# Fitting a minibinder to a DUF551 domain

The surface covered by this binder has an aromatic patch, formed where a helix meets neighboring strands, and a polar loop beside it. It belongs to a DUF551 domain-containing protein from a Magnetococcales bacterium, and the sequence shown may be just one domain of that protein.

Target sequence: MTQTEQSFKKKTLSELSKQFESWGFTDIRTPHLPEKHLPTRTVSGFHPDMTFKKHNVLFIVEVVSGGVLENDGNFDKWLVYSDRAKDVKGCFWILVPEGCKVEFVSKINDLYINASVHEL

Starting minibinder, 64 residues: MTEKEKKELLEEFKKIYIKMFNLSEEEAKKYRFSLEVRGNFLYLVVSLKGSDKPEFEEPVYELQ

The predicted pose of the binder on its target:
């Protein structure tokens, strides 16, 4: 992962964790903010960018800075996260740059990845 | 879960949804929000008024 991508994830997840805490989400975990949060638990050897819970429902979250082409190496692990969310009756959310929602929804539908796509 | 508790849960997740999708007050009025029991979970279901297909349906509460 590049230094630019590391900086993007740290900044974005720092802001998101505060927002999710304000909404009452608990057990927030992320490997990108080790000074504040425990790392996420692995899902088939991968570490999601963030996980949290509310009312005993698990939420798995991924954040990206680029479009579909820049993320072609990530869809395999997103399928894994999709399957885990389905198995435990949780949620998988992919947070994408403004303007990218339609292309990501199209791509994940083509790959049978069940996720809710939200623009940052 | 009582009817009062269901209403409170629905209002809580409606507020979260509005924030997550950056909806204005006017945009939010275009949607119907409900809770549906599916297995051992309550699902938040969100549809545009007049639409048969939900735009969002996710588990939000595990029934005990």
């Amino acid at each position: 992962m590049t230094q630019t991508e590391q900086s993007f994830k740290k900044k974005t997840l720092s802001e998101l964790s505060k927002q999710f805490e304000s909404w009452g989400f608990t057990d927030i975990r992320t490997p990108h903010l080790p000074e504040k949060h425990l790392p996420t638990r692995t899902v088939s050897g991968f570490h999601p960018d963030m996980t949290f819970k509310k009312h005993n429902v698990l939420f798995i979250v991924e954040v990206v800075s680029g479009g579909v082409l820049e993320n072609d190496g990530n869809f395999d692990k997103w399928l894994v996260y999709s399957d885990r969310a389905k198995d435990v009756k949780g949620c998988f959310w992919i947070l994408v740059p403004e303007g990218c929602k339609v292309e990501f929804v199209s791509k994940i539908n083509d790959l049978y990845i069940n996720a809710s796509v939200h623009e940052l | 879960m009582t009817e009062k508790e269901k209403k409170e849960l629905l209002e809580e997740f409606k507020k979260i949804y509005i924030k997550m999708f950056n909806l204005s007050e006017e945009e939010a009025k275009k949607y119907r929000f409900s809770l549906e029991v599916r297995g051992n979970f309550l699902y938040l279901v969100v549809s545009l008024k007049g639409s048969d297909k939900p735009e969002f349906e996710e588990p939000v509460y595990e029934l005990q």

The binder's first helix lies across target F20, W23, F25, W93 and H118 and extends to K54 and H55. Its second and third strands meet target H55 to V57 and K89 to C91.

All structures, and all judgments of whether binding rises, falls or holds, are computed rather than measured. Each mutant is made from the best binder so far, called the working design, and compared with it. Substitutions always refer to the binder.

## 1. N22->K

N22, in the loop after the first helix, only grazes target E119. The thing to know about N22->K is that it is predicted to strengthen the interaction. Lysine lightly contacts target E119 and L120, and its positive charge may suit the nearby glutamate. The substitution is carried forward.

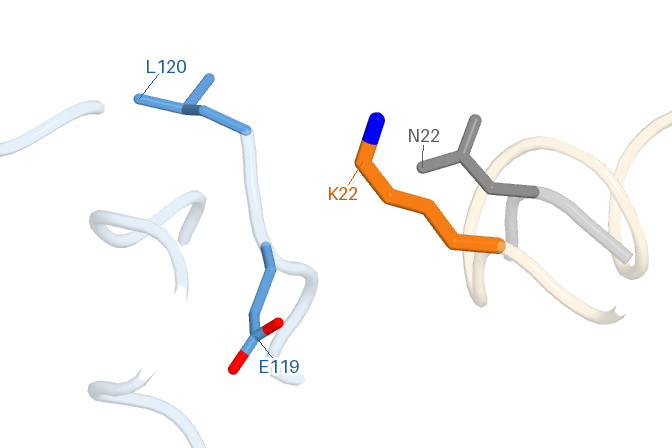
N22->K beside target E119 and L120, with the old side chain gray, the new one orange and target residues blue. These views use one predicted model apiece and draw its polar contacts as dashes; the text counts only contacts that most of the models share.

## 2. F13->W

F13, in the first helix, rests against target K54 and H55. F13->W can be called a winner for predicted binding, and by a wide margin. Tryptophan keeps target K54, leaves H55 and reaches F25, F59 and W93. Meanwhile, binder L9 loses target H55, and binder I16 loses target F25. The larger ring probably fills the aromatic patch well enough to outweigh these losses. W13 joins the working design.

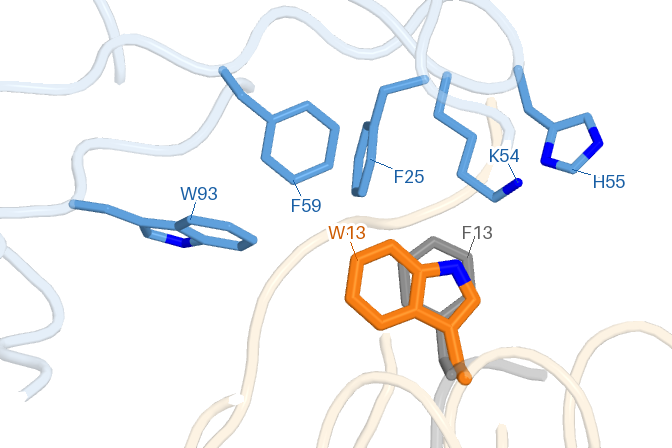
F13->W among target F25, K54, H55, F59 and W93.

## 3. F21->N

F21, at the end of the first helix, lies against target H118. In the model, F21->N appears to improve binding. Asparagine hydrogen-bonds to that histidine. Binder E58 also gains a hydrogen bond to target S116, while binder K22 loses one to the backbone of target E119. A smaller, polar side chain may fit here more comfortably than a ring. N21 is kept.

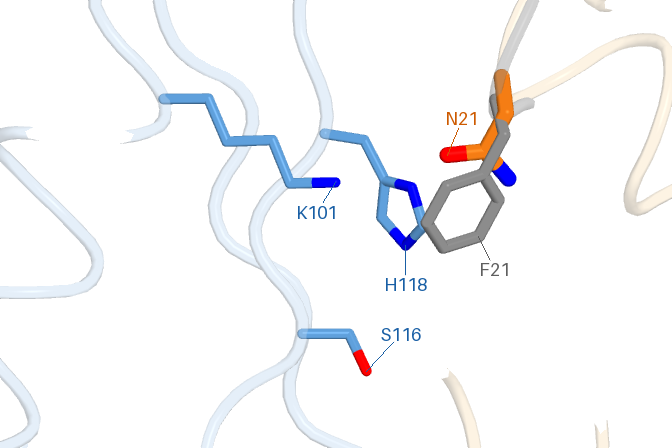
F21->N with target K101, S116 and H118.

## 4. E62->D

E62, in the third strand, forms a backbone-to-backbone hydrogen bond with target H55, and both touches and hydrogen-bonds to target N56. Given E62->D, the mutant is expected to equal the working design in binding. Aspartate preserves all these contacts, suggesting that glutamate's extra length is unnecessary. E62 stays.

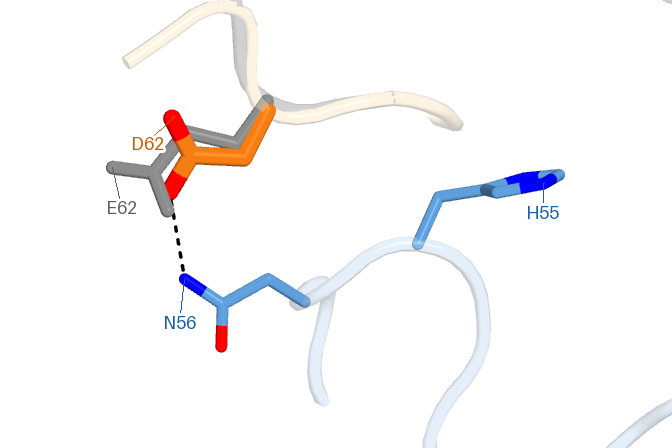
E62->D beside target H55 and N56.

## 5. Y61->L

Y61, also in the third strand, leans on target H55. Of the working design and the Y61->L mutant, neither is predicted to bind better. Leucine still meets the histidine, so a ring seems optional. Binder F56 gains contact with target H118, while binder E12 and E62 lose their packing against target K54 and N56, respectively. Y61 is retained.

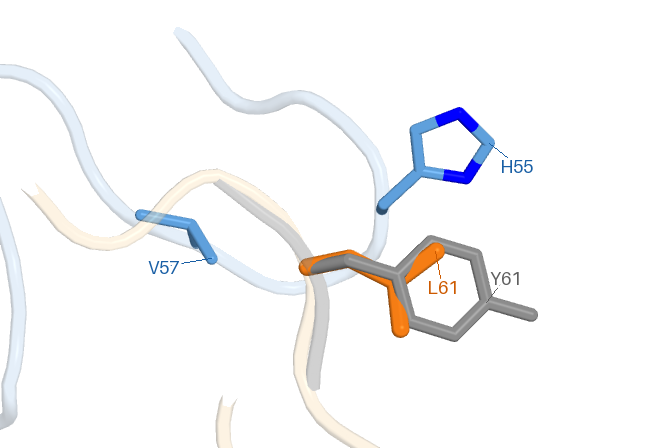
Y61->L with target H55 and V57.

## 6. K19->P

K19, late in the first helix, sits against target W23. Following K19->P, the binder is predicted to bind more strongly. Proline keeps that contact. Binder I16 replaces W13 against target K54, and binder F56 gains target H118. Proline usually disrupts helices, but near the helix end its rigid ring may settle against the tryptophan and shift neighboring residues favorably. P19 is carried forward.

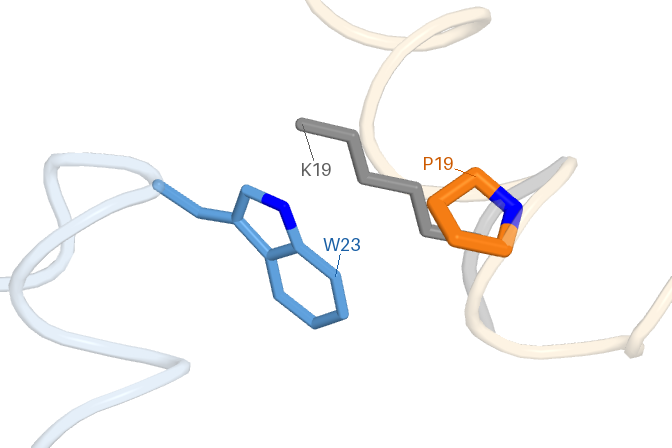
K19->P beside target W23.

## 7. F56->L

F56, in the third strand, now covers target S116 and H118. The point about F56->L is that it leaves the predicted interaction about as strong as before. Leucine only skims those residues, which suggests that close packing here contributes little. The working design keeps F56.

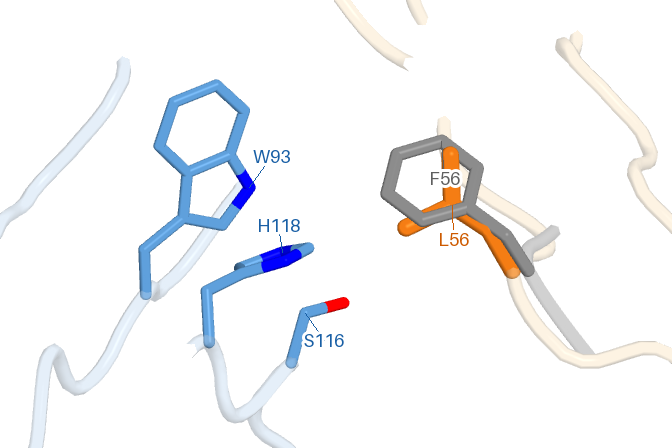
F56->L with target W93, S116 and H118.

## 8. N21->T

N21 hydrogen-bonds to target H118 from the end of the first helix. N21->T counts as neutral for predicted binding. Threonine makes only faint contact with the histidine. The earlier gain at this position may therefore owe more to removing phenylalanine than to adding a hydrogen bond. N21 stays.

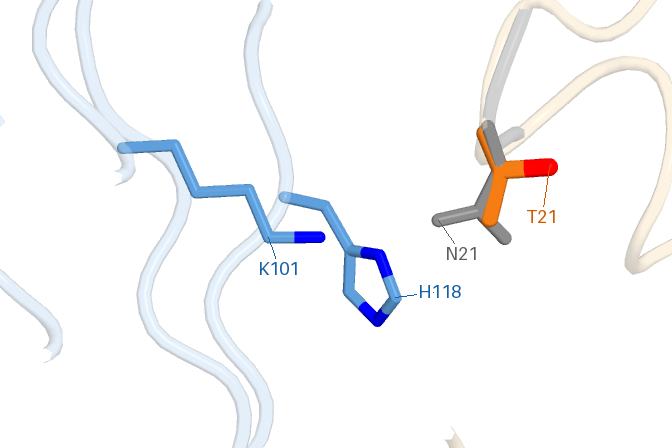
N21->T near target K101 and H118.

## 9. E58->T

E58, in the third strand, rests on target C91 and hydrogen-bonds to target W93 and S116. In the model, E58->T appears to impair binding severely. Threonine merely brushes target F59 and C91, and a new contact between binder P59 and target V57 does not compensate. The short, branched side chain probably cannot reach the partners that glutamate's carboxylate engages. E58 is retained.

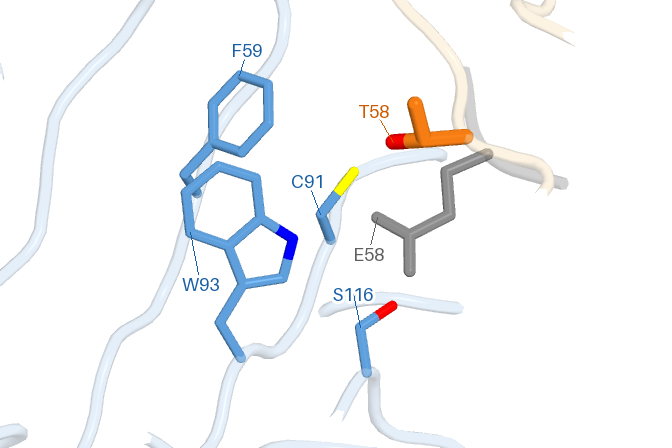
E58->T among target F59, C91, W93 and S116.

## 10. I16->L

I16, in the first helix, nestles against target W23, F25 and K54. Given I16->L, the mutant is expected to fall short of the working design in binding. Leucine keeps the aromatic contacts but loses target K54. Since these side chains are isomers, the position of the branch probably matters more than size. I16 stays.

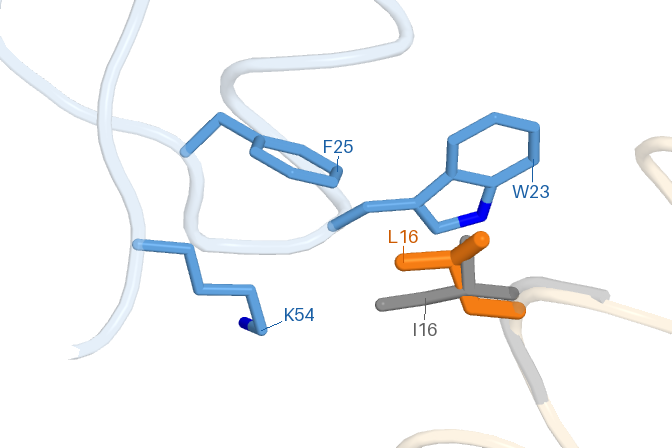
I16->L with target W23, F25 and K54.

## 11. F41->Y

F41, in the second strand, lies against target V57 and K89. Between the working design and the F41->Y mutant, the binding prediction favors neither. Tyrosine makes the same contacts, and its hydroxyl apparently adds nothing useful. F41 is retained.

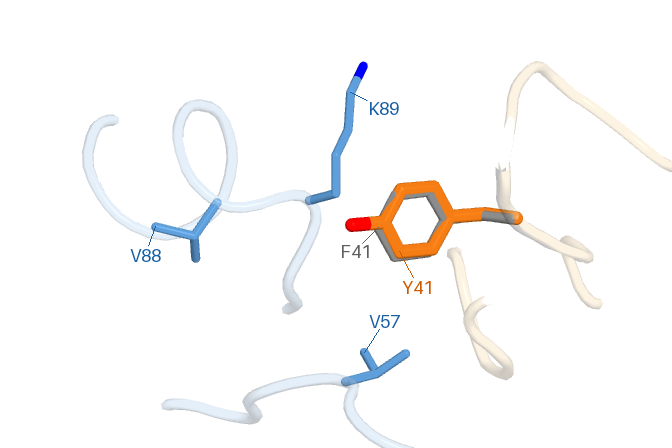
F41->Y near target V57, V88 and K89.

## 12. Y31->K

Y31, in the first strand, has no lasting contact with the target. Following Y31->K, modelled binding is about as strong as before. Lysine also stays clear of the interface. Binder F56 loses its contact with target H118, again suggesting that this contact is dispensable. Y31 stays.

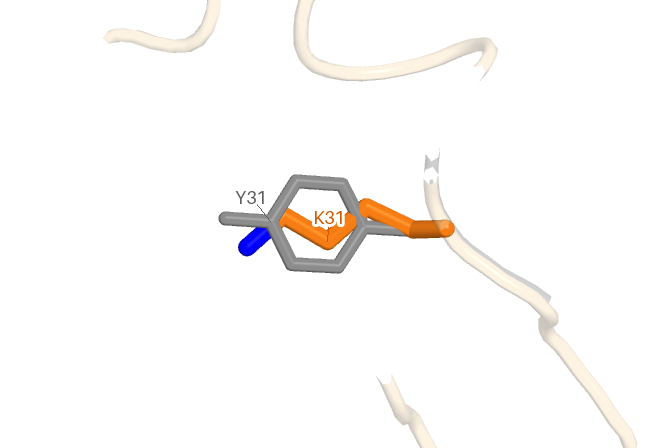
Y31->K, with no target residue near enough to draw.

## 13. F41->M

The ring of F41 spans target V57 and K89 from the second strand. The thing to note about F41->M is that it leaves predicted binding essentially alone. Methionine keeps target K89 but loses V57. Hydrogen bonds appear between binder E12 and target H55 and between binder N40 and target K89, and these may offset any small loss. The substitution is not adopted.

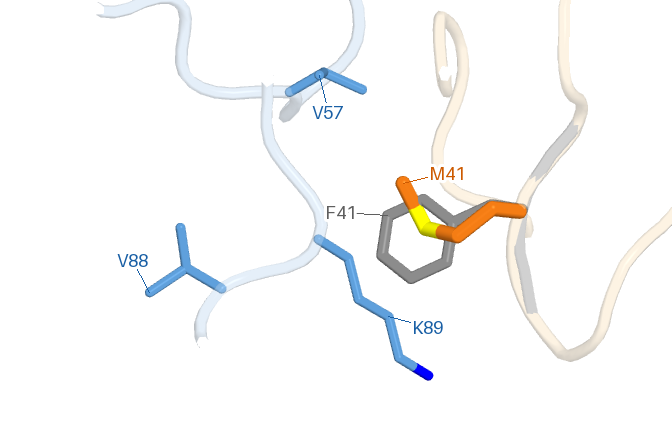
F41->M near target V57, V88 and K89.

## 14. Q64->R

Q64, the binder's last residue, makes no persistent target contact. Q64->R can be called neutral for computed binding. Arginine finds no stable partner either, so its charge probably remains in solvent. The working design is unchanged.

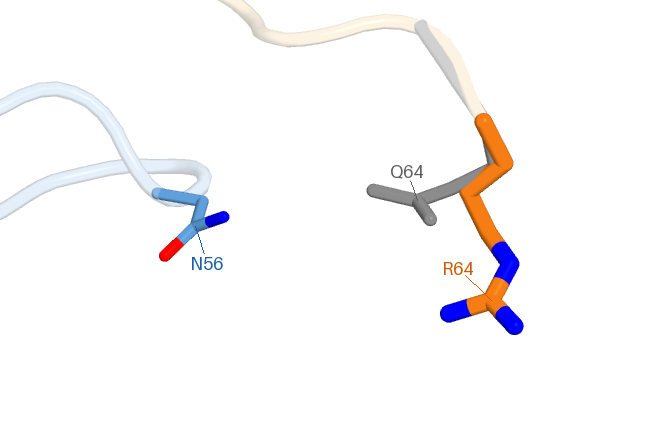
Q64->R with target N56.

## 15. F41->I

Binder F41 still contacts target V57 and K89. F41->I appears to have no appreciable effect on predicted binding. Isoleucine holds only target K89, while binder P59 picks up target V57. Taken with tyrosine and methionine, this suggests that various sizable, largely nonpolar side chains can serve against the lysine. F41 stays.

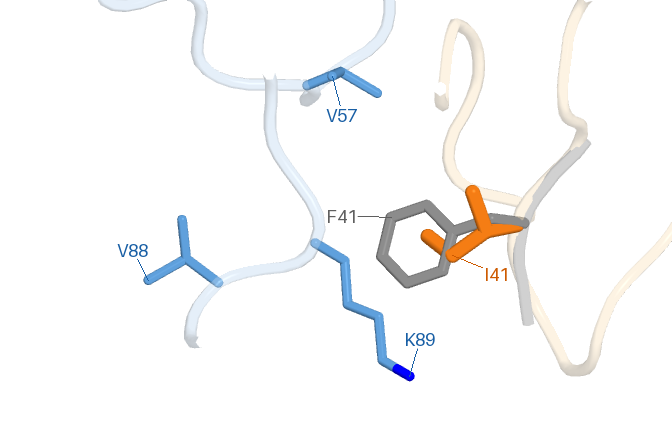
F41->I near target V57, V88 and K89.

## 16. E62->I

E62 ties the third strand to the target's polar loop through hydrogen bonds with H55 and N56. Given E62->I, the mutant is expected to fall far short of the working design in binding. Isoleucine touches target N56 and V57, but the hydrogen bonds disappear, including the one between backbones. Binder F41 loses target V57 and binder P59 loses target G90, although binder W13 regains target K54. A branched, nonpolar side chain probably unseats the strand from the loop. E62 is retained.

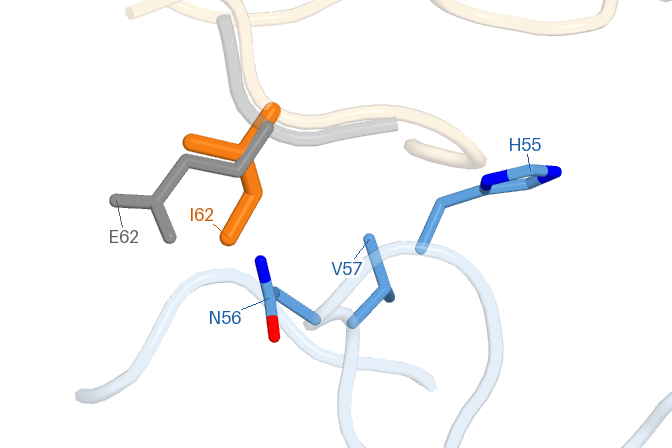
E62->I beside target H55, N56 and V57.

## 17. N21->Y

N21 ends the first helix with its hydrogen bond to target H118. Of the working design and the N21->Y mutant, the better predicted binder is the working design. Tyrosine lies against the histidine without that bond, and binder F56 loses its own contact there. As with phenylalanine, an aromatic ring seems to crowd this corner. N21 stays.

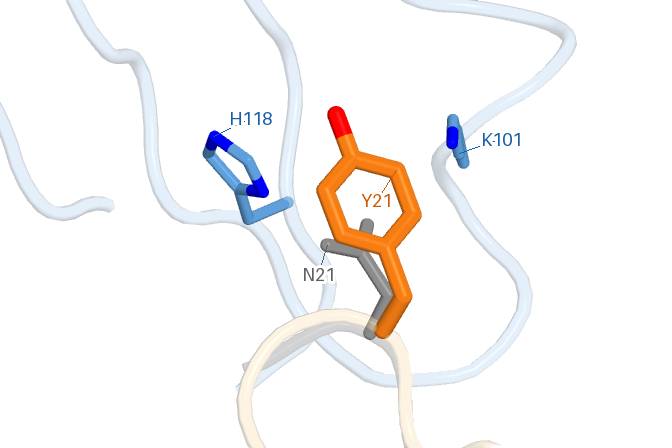
N21->Y near target K101 and H118.

## 18. N21->E

Binder N21 offers target H118 an uncharged hydrogen-bonding partner. Following N21->E, the binder is predicted to bind about as strongly as before. Glutamate keeps the bond and adds a salt bridge to target K101, while binder E12 gains a hydrogen bond to target H55. The cost of stripping water from charged groups may cancel the added attraction. The substitution is not adopted.

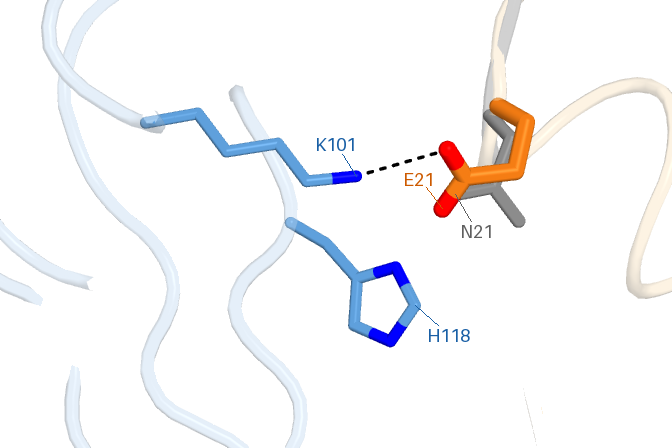
N21->E near target K101 and H118.

## 19. K15->L

K15, in the first helix, just reaches target W23. The point about K15->L is that it leaves the computed interaction much as it was. Leucine is equally marginal against the tryptophan, probably too distant to bury much nonpolar surface. K15 stays.

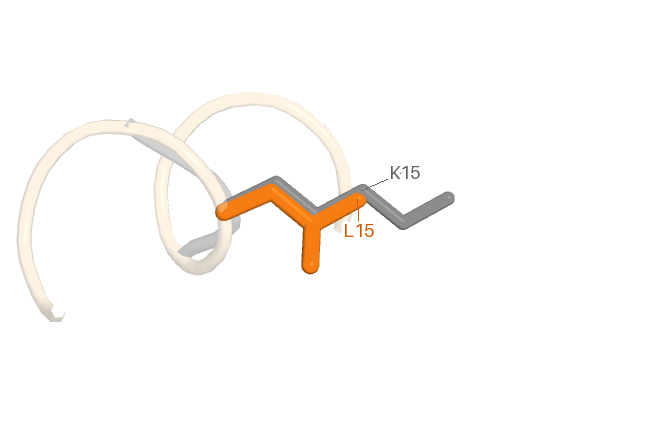
K15->L, with no target residue near enough to draw.

## The resulting design

The best design overall carries F13->W + K19->P + F21->N + N22->K. It is predicted to bind far better than the starting design, and its interface is modelled with confidence.

Final sequence: MTEKEKKELLEEWKKIYIPMNKLSEEEAKKYRFSLEVRGNFLYLVVSLKGSDKPEFEEPVYELQ

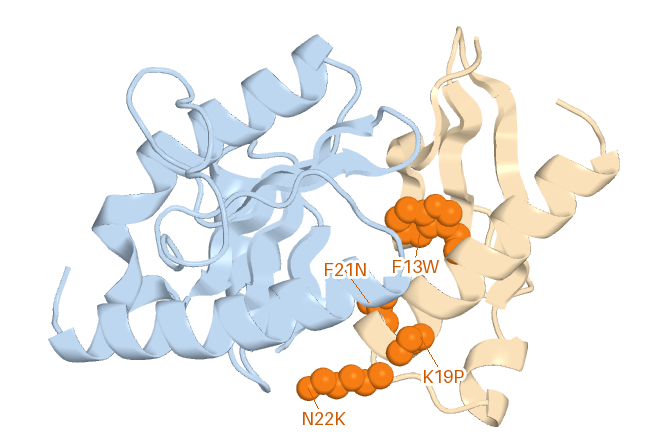
The final complex, with the target pale blue, the binder pale orange and side chains that differ from the start as orange spheres.

## What this target wants from a binder

The predictions favor a first helix shaped to the aromatic patch. Tryptophan at binder position 13, against target F25, F59 and W93, gives the largest gain. Beside target W23, isoleucine is preferred to leucine at position 16, and proline to lysine at 19. Binder M20 also covers this patch and binder E12 forms a salt bridge with target K54, but neither is tested by substitution.

On the third strand, the predictions favor hydrogen-bonding acidic residues: glutamate at 58 to reach target W93 and S116, and glutamate or aspartate at 62 beside target H55 and N56. Threonine at 58 and isoleucine at 62 cause the largest predicted losses and are the chief substitutions to avoid.

Near target H118, binder position 21 is predicted to do best with a polar, nonaromatic residue such as asparagine, threonine or glutamate, and worse with phenylalanine or tyrosine. Lysine is favored over asparagine at 22, near target E119 and L120. Binder positions 41, 56 and 61 tolerate the largely nonpolar replacements tried, while the substitutions at 15, 31 and 64, on or beyond the rim of the interface, bring no predicted benefit.